Designing a minibinder against a GGDEF domain

The target is a GGDEF domain-containing protein from Bacillota, possibly just one domain of it.

Target sequence: MEYLIDLDGLTRIPNRRKLESYYLNHPDTSFALLMVDIDYFKNYNDTYGHLQGDQCLIQVAQCLSHYPFEGLTTRYGGEEFITIIKLNGLTDILTLVEDIRESIEAMQIRHEASAFGVVTVSIGYVIRSVNETDRKSDVTSPDSLESFILKADQALYQAKENGRNQIKLYQE

The starting design is a helical minibinder of 64 residues: VSELYLELTELLLEFQKTFDEKSRRFIEFFFELYQQNPFTGNSEESLEKFLEFFRRKFERRRRR

Here is the predicted structure of the unmutated complex.
Amino acid sequence: MEYLIDLDGLTRIPNRRKLESYYLNHPDTSFALLMVDIDYFKNYNDTYGHLQGDQCLIQVAQCLSHYPFEGLTTRYGGEEFITIIKLNGLTDILTLVEDIRESIEAMQIRHEASAFGVVTVSIGYVIRSVNETDRKSDVTSPDSLESFILKADQALYQAKENGRNQIKLYQE
Amino acid sequence: VSELYLELTELLLEFQKTFDEKSRRFIEFFFELYQQNPFTGNSEESLEKFLEFFRRKFERRRRR
Repeated sequence: MEYLIDLDGLTRIPNRRKLESYYLNHPDTSFALLMVDIDYFKNYNDTYGHLQGDQCLIQVAQCLSHYPFEGLTTRYGGEEFITIIKLNGLTDILTLVEDIRESIEAMQIRHEASAFGVVTVSIGYVIRSVNETDRKSDVTSPDSLESFILKADQALYQAKENGRNQIKLYQE
Repeated sequence: VSELYLELTELLLEFQKTFDEKSRRFIEFFFELYQQNPFTGNSEESLEKFLEFFRRKFERRRRR
């Protein structure tokens, strides 16, 4: 059993503290970092009340955490989750992130105040690649966890601006 | 509706026999969710969307 200090009290999945330790313990790992946000979640709470909103958070957290990938899903904020997916050379990351988004929609949780009629998420993601050249170049400060989170958040903003219920890869 | 539930059950059993533990737990989560959640539709359309998703995922998630 994981320590309670590393778990979110509502969803019982890892929290931000666990995310930070996971990142520090995997310094040479290629991964995708996903910022996941529930579309129209304030409207969900306004429509169904906070108890149902809490159940929605639990169900989204369970879907993300059970999805078959190697990595970690954490609750990062009120309606935001961060997922780290460990990559190998054959991972089709675009398809995998799209499948994760689709799995949330496939729950078919009714959301009368959403343009989509059901609970959906928007996802921004960024890819960290580690290879022999990077290890020899002694590259350091721009590769902090916080910098990857910022990049994923910028991509998430684009997903929301383009109509929500979609994924965006950080460009540049 | 009962025919679509049979298809979901068959897909679950196939996952349990042919895929890794993570994939089995994932489809079991969905099976339980769909059976017990009063806010998911029991409509044929909702179940067909479940099955379409799992058929597509099943084809792409085969271990090789």

The site spans two target helices and their adjoining loops. One helix carries Gln59, Gln62, Cys63 and His66 and leads into Tyr67, Pro68 and Phe69. The other carries Asp99, Glu102, Ser103, Ala106 and Met107 and leads into Gln108 and Arg110.

Every structure and binding outcome here is a prediction, with no experimental measurement behind it. Mutations are always in the binder, and each mutant is compared with its parent, the best design so far.

Problem: Should we consider N37A a downgrade from the starting design?

Solution: No, it is predicted to be essentially a lateral move. Asn37, in a binder loop, only grazes target Gln59, and alanine finds no lasting partner. Nearby loop contacts with target Gln108 and Arg110 lapse, while binder Phe53 picks up target Asp99. The parent stays.

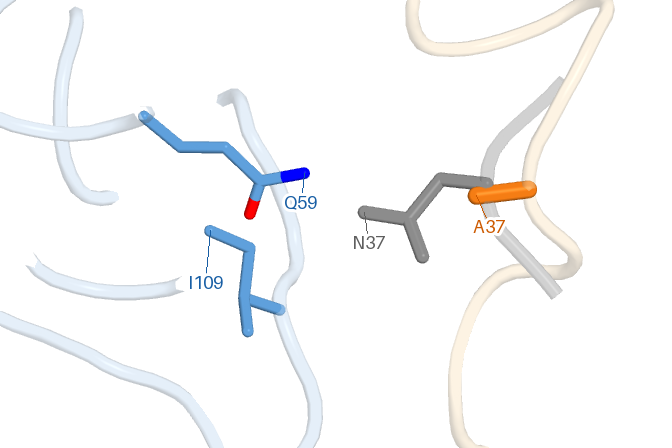
N37A near target Gln59 and Ile109, with the old side chain gray, the new one orange and target residues blue. In every panel, a dashed line is a polar contact in that particular model; some don't hold up in repeat predictions, and the text doesn't count them.

Problem: Would K22L+R60E outcompete the parent for the target?

Solution: No, it is predicted to lose, and no reliable pose emerges. Lys22, on binder helix 2, lies against target Pro68 and hydrogen-bonds to the backbone of Phe69, which a leucine side chain cannot do. Arg60, on helix 3, has no stable contact, but reversing its charge could matter too. We cannot divide the blame.

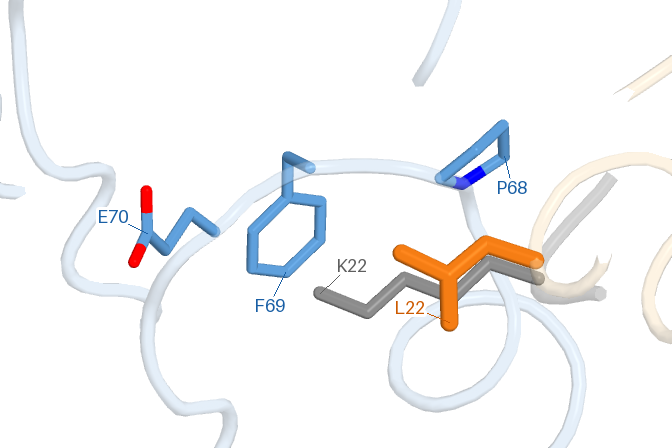
K22L beside target Pro68, Phe69 and Glu70.

Problem: If we made F39A+G41Q, would binding suffer?

Solution: No, it is expected to hold steady. In the binder loop, position 39 loses its backbone hydrogen bond to target Arg110 and only brushes Gln108. Gln41 lacks even glycine's faint contact with target Gln108, and binder Thr40 leaves that residue too. These loop contacts seem dispensable. We keep the parent.

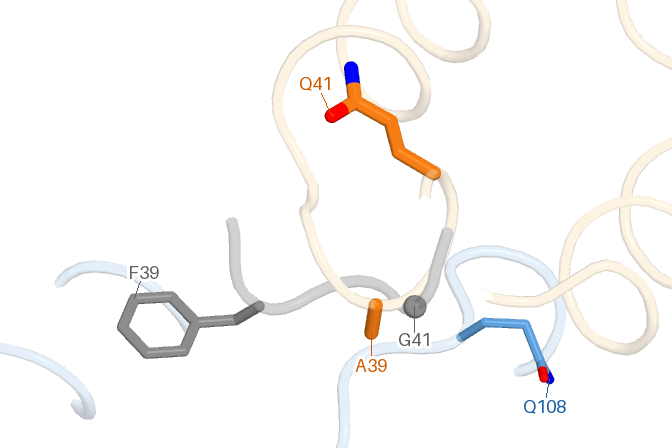
F39A+G41Q near target Gln108, with the old binder laid onto the new pose.

Problem: How does binding shift, if at all, with P38A?

Solution: Predicted binding does not shift. Neither proline nor alanine at this loop position engages the target, and proline's rigidity appears unnecessary. The parent stands.

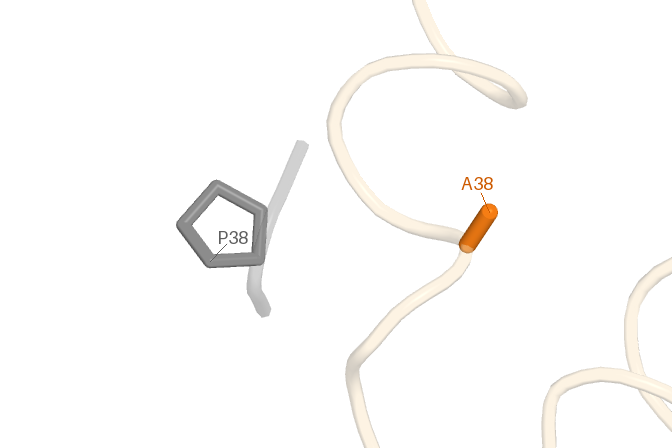
P38A, with the old binder laid onto the new pose and no target residue close enough to draw.

Problem: We need a binder at least as good as the parent. Does F53Y clear that bar?

Solution: Yes, it matches the parent in the prediction, without replacing it. On helix 3, tyrosine preserves the ring's packing against target Glu102, Ser103 and Ala106 and adds a hydrogen bond to the Asp99 backbone. Binder Tyr34 also bonds to the backbone of target Ala106. New hydrogen bonds need not pay, perhaps because their partners must first give up water.

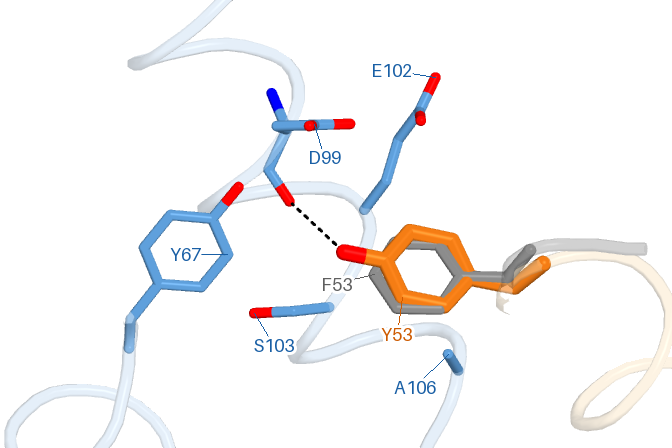
F53Y among target Tyr67, Asp99, Glu102, Ser103 and Ala106.

Problem: Is F26H+R60Q a step down from the parent?

Solution: Yes, a large predicted downgrade, with no trustworthy pose. Phe26, on helix 2, nestles among target Cys63, His66, Tyr67, Pro68 and Ser103, whereas binder Arg60 has no regular partner. The smaller, more polar histidine ring is the likelier culprit, though the pairing prevents us from isolating it.

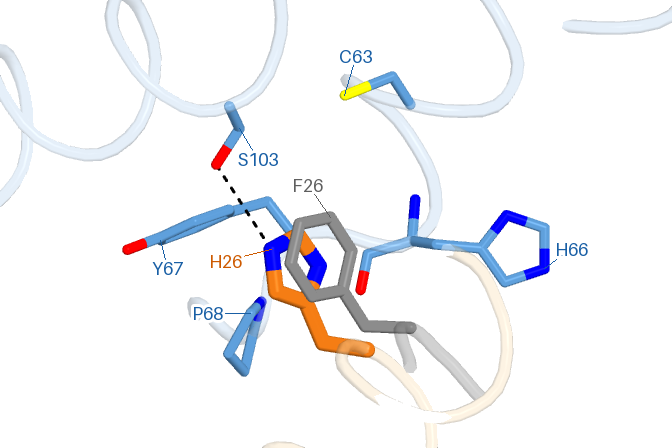
F26H among target Cys63, His66, Tyr67, Pro68 and Ser103.

Problem: Would R61F beat the parent in a contest for the target?

Solution: Yes, by a wide predicted margin, and it becomes the parent. Arg61, late in helix 3, has no settled contact, but phenylalanine packs against target Tyr67 and Pro68, whose rings suit an aromatic neighbour. The pose shifts as well. Binder Ser23 meets target Pro68, binder Tyr34 hydrogen-bonds to the target Ala106 backbone, and binder Lys57 bonds to target Ser103. These gains apparently outweigh binder Phe26 leaving target Cys63 and Ser103, and the loop losing its backbone bond to target Arg110.

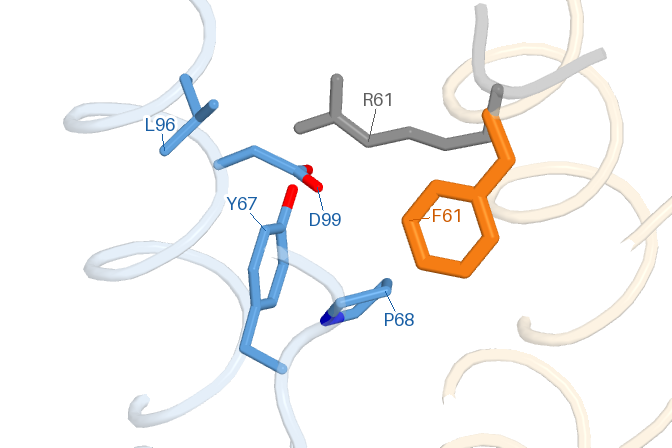
R61F near target Tyr67, Pro68, Leu96 and Asp99.

Problem: Would making F39D+R60K hurt binding?

Solution: No, modelled binding would actually improve, so both mutations carry forward. Loop position 39 trades packing on target Gln108 for packing on Arg110, whose positive charge may suit aspartate, although no salt bridge appears. In the shifted pose, binder Arg60 packs on target Asp99 and forms salt bridges with Asp99 and Glu102; lysine retains only the Asp99 bridge. Binder Asn37 gains a hydrogen bond to the target Gln108 backbone. Neither mutation can claim sole credit.

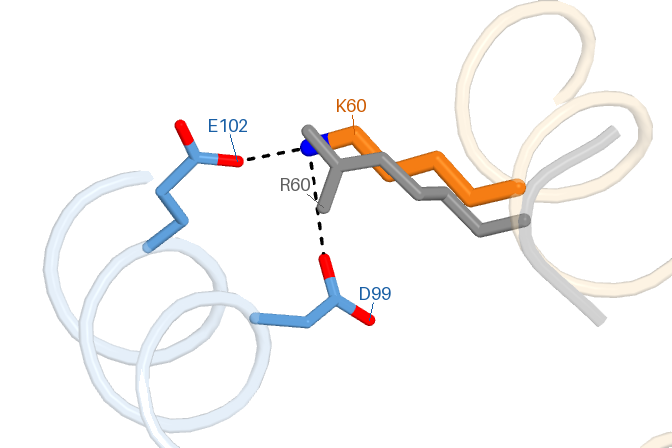
R60K beside target Asp99 and Glu102.

Problem: Which way, if any, does T40A+K57M move binding?

Solution: Sharply downward, in the prediction. Loop position 40 has no steady contact before or after. Lys57, on helix 3, forms a salt bridge with target Asp99 and a hydrogen bond with Ser103, and methionine exchanges both for packing on Tyr67. Binder Ser23 and Tyr34 lose their contacts, and binder Phe61 leaves target Tyr67. Suspicion falls on the lost lysine, though this pair alone cannot establish that.

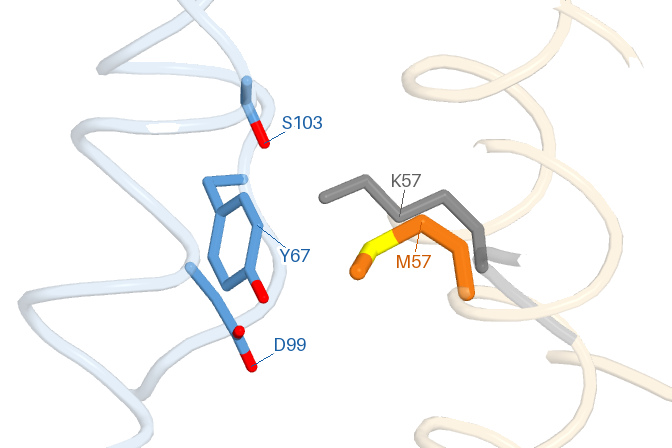
K57M near target Tyr67, Asp99 and Ser103.

Problem: Does F30M at least equal the parent?

Solution: Yes, it is predicted to match it. Phe30, on helix 2, touches target Cys63, Ser103, Ala106 and Met107. Methionine keeps just Ala106 and Met107, while binder Asp39 gains a hydrogen bond to the target Arg110 backbone. A flexible hydrophobic side chain seems sufficient here, but the parent stays.

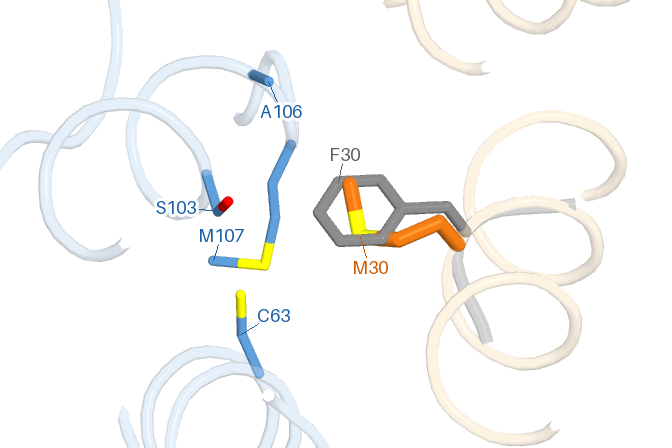
F30M among target Cys63, Ser103, Ala106 and Met107.

Problem: Should L12M+F30M count as a downgrade?

Solution: No, the computed result is another sideways step. Position 12, on helix 1, makes no sustained target contact as leucine or methionine, and Met30 again rests on target Ala106 and Met107. Neither mutation is kept.

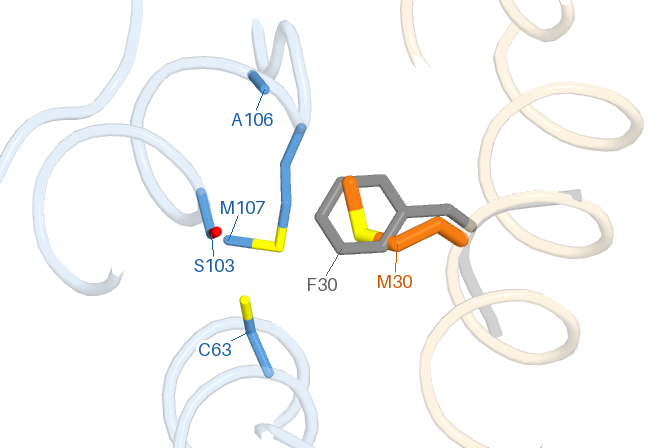
F30M, from L12M+F30M, with target Cys63, Ser103, Ala106 and Met107.

Problem: Would K57M alone outcompete the parent?

Solution: No, it is expected to lose badly. Methionine gives up the bonds to target Asp99 and Ser103 and scarcely reaches Tyr67. Binder Ser23, Tyr34 and Asn37 lose their contacts too, despite some new packing by Phe53 and Lys60. K57M is thus enough to produce a large drop without T40A, probably because lysine's charged tip helps fix the pose.

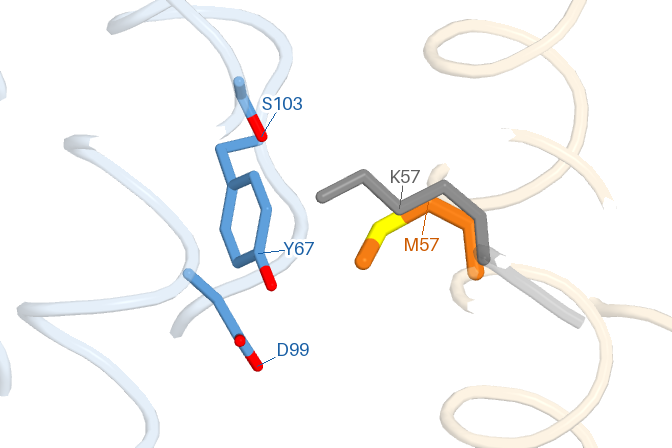
K57M alone, near target Tyr67, Asp99 and Ser103.

Problem: If we made F26I+D39P, would binding suffer?

Solution: Yes, predicted binding would suffer severely, and the pose becomes uncertain. Branched isoleucine probably cannot reproduce the flat ring's fit against target His66, Tyr67, Pro68 and Ser103. Proline, however, replaces the residue touching target Arg110 and constrains the binder loop, so either mutation could contribute.

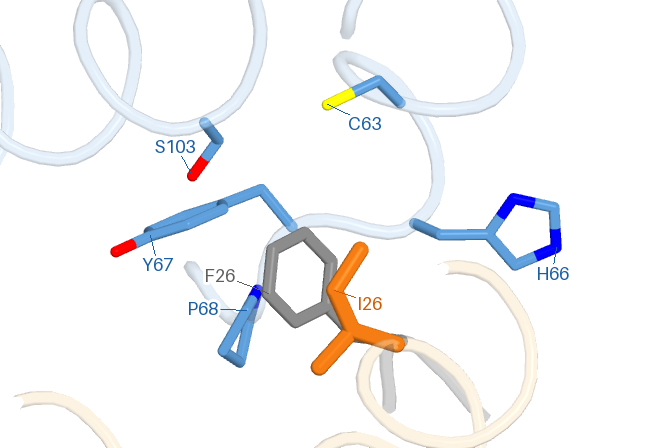
F26I among target Cys63, His66, Tyr67, Pro68 and Ser103.

Problem: How does binding respond to F29G?

Solution: It is predicted to shift steeply downward, with no dependable pose. Phe29, on helix 2, covers target Gln62, Cys63 and Met107. Glycine removes that packing surface and may also loosen the helix.

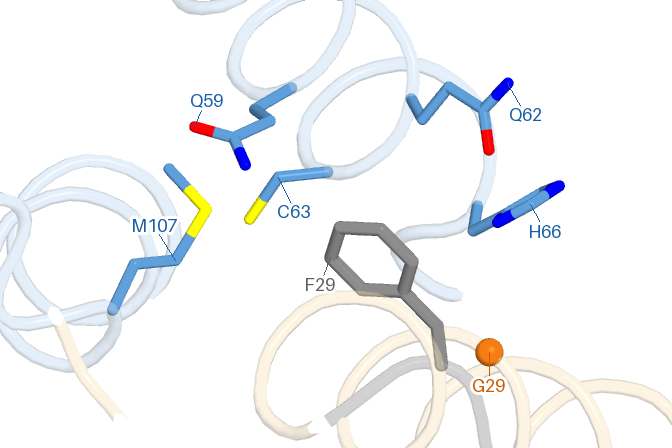
F29G near target Gln59, Gln62, Cys63, His66 and Met107.

Problem: Does L33R meet the standard set by the parent?

Solution: No, its predicted binding falls far short. Leu33, on helix 2, packs against target Met107. Arginine keeps that contact and adds hydrogen bonds to target Gln59 and the Met107 backbone, but binder Tyr34 and Asn37 lose their bonds to the target backbone. A long, charged side chain may disturb the neighbouring fit at this hydrophobic spot.

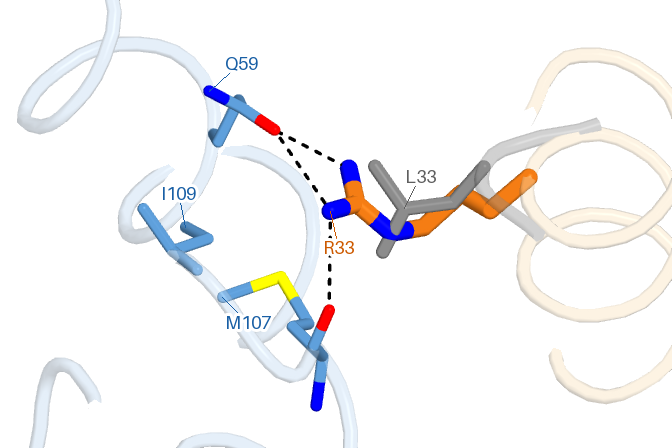
L33R near target Gln59, Met107 and Ile109.

Problem: Would you call K57Y a downgrade from the parent?

Solution: Yes, a large one in the prediction. Tyrosine packs on target Tyr67 and hydrogen-bonds to the Asp99 backbone, but forfeits the Asp99 salt bridge and the Ser103 bond. Binder Asn37 also releases target Gln108. Tyrosine and methionine are both neutral, suggesting that this position needs positive charge.

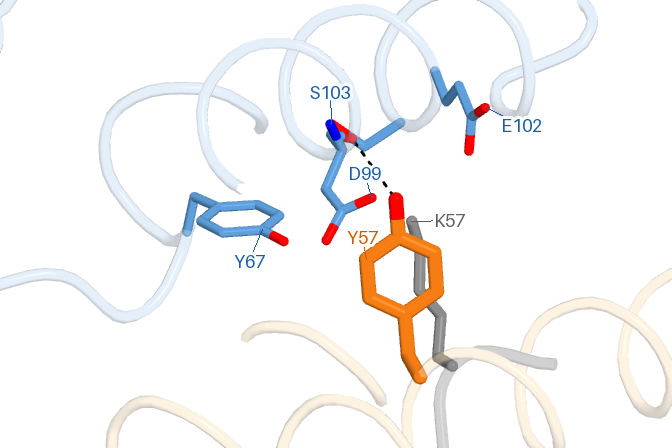
K57Y near target Tyr67, Asp99, Glu102 and Ser103.

Problem: Would F29T win the target from the parent?

Solution: No, it is expected to lose heavily, and no convincing pose appears. Threonine is small, polar and poorly suited to helices. As with glycine, the likely cost is the ring's coverage of target Gln62, Cys63 and Met107, perhaps along with helix stability.

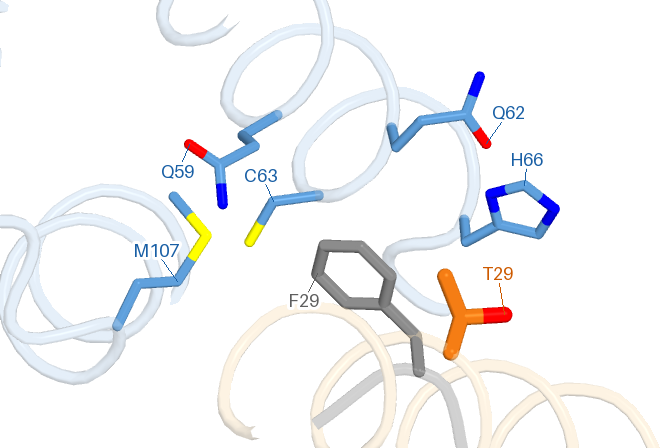
F29T near target Gln59, Gln62, Cys63, His66 and Met107.

The best design overall is F39D+R60K+R61F, which is predicted to bind far better than the start and has a confidently modelled interface.

Final sequence: VSELYLELTELLLEFQKTFDEKSRRFIEFFFELYQQNPDTGNSEESLEKFLEFFRRKFEKFRRR

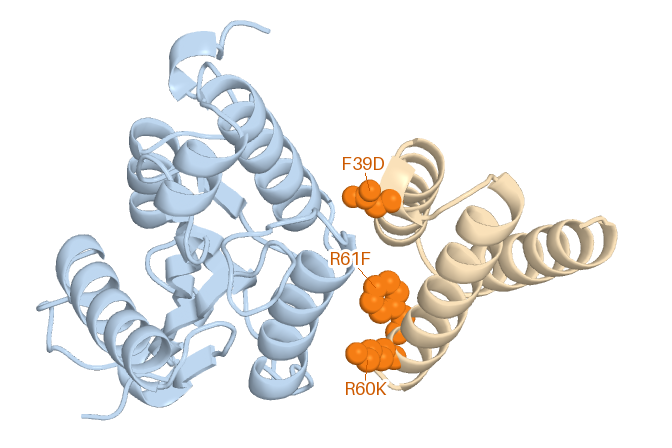
The final complex, with the target pale blue, the binder pale orange and side chains that differ from the start as orange spheres.

What, then, does this target want? The predictions favor a hydrophobic face on binder helix 2: phenylalanine at 26 against target His66, Tyr67, Pro68 and Ser103, phenylalanine at 29 over Gln62, Cys63 and Met107, phenylalanine or methionine at 30 on Ala106 and Met107, and leucine at 33 beside Met107. The evidence for Phe26 comes only from paired mutations, as does that for binder Lys22 at the target's Pro68 and Phe69.

On helix 3, they favor an aromatic ring at 61 against target Tyr67 and Pro68, and lysine at 57 to engage Asp99 and Ser103. Binder Lys60 and Arg64 also form salt bridges with that aspartate. Phenylalanine or tyrosine serves at 53, and the binder loop tolerates several changes in the starting pose, with Asp39 favored in company with Lys60 after the shift. The predictions argue against shrinking position 29, putting arginine at 33 or neutralizing 57, even when the replacement makes new hydrogen bonds.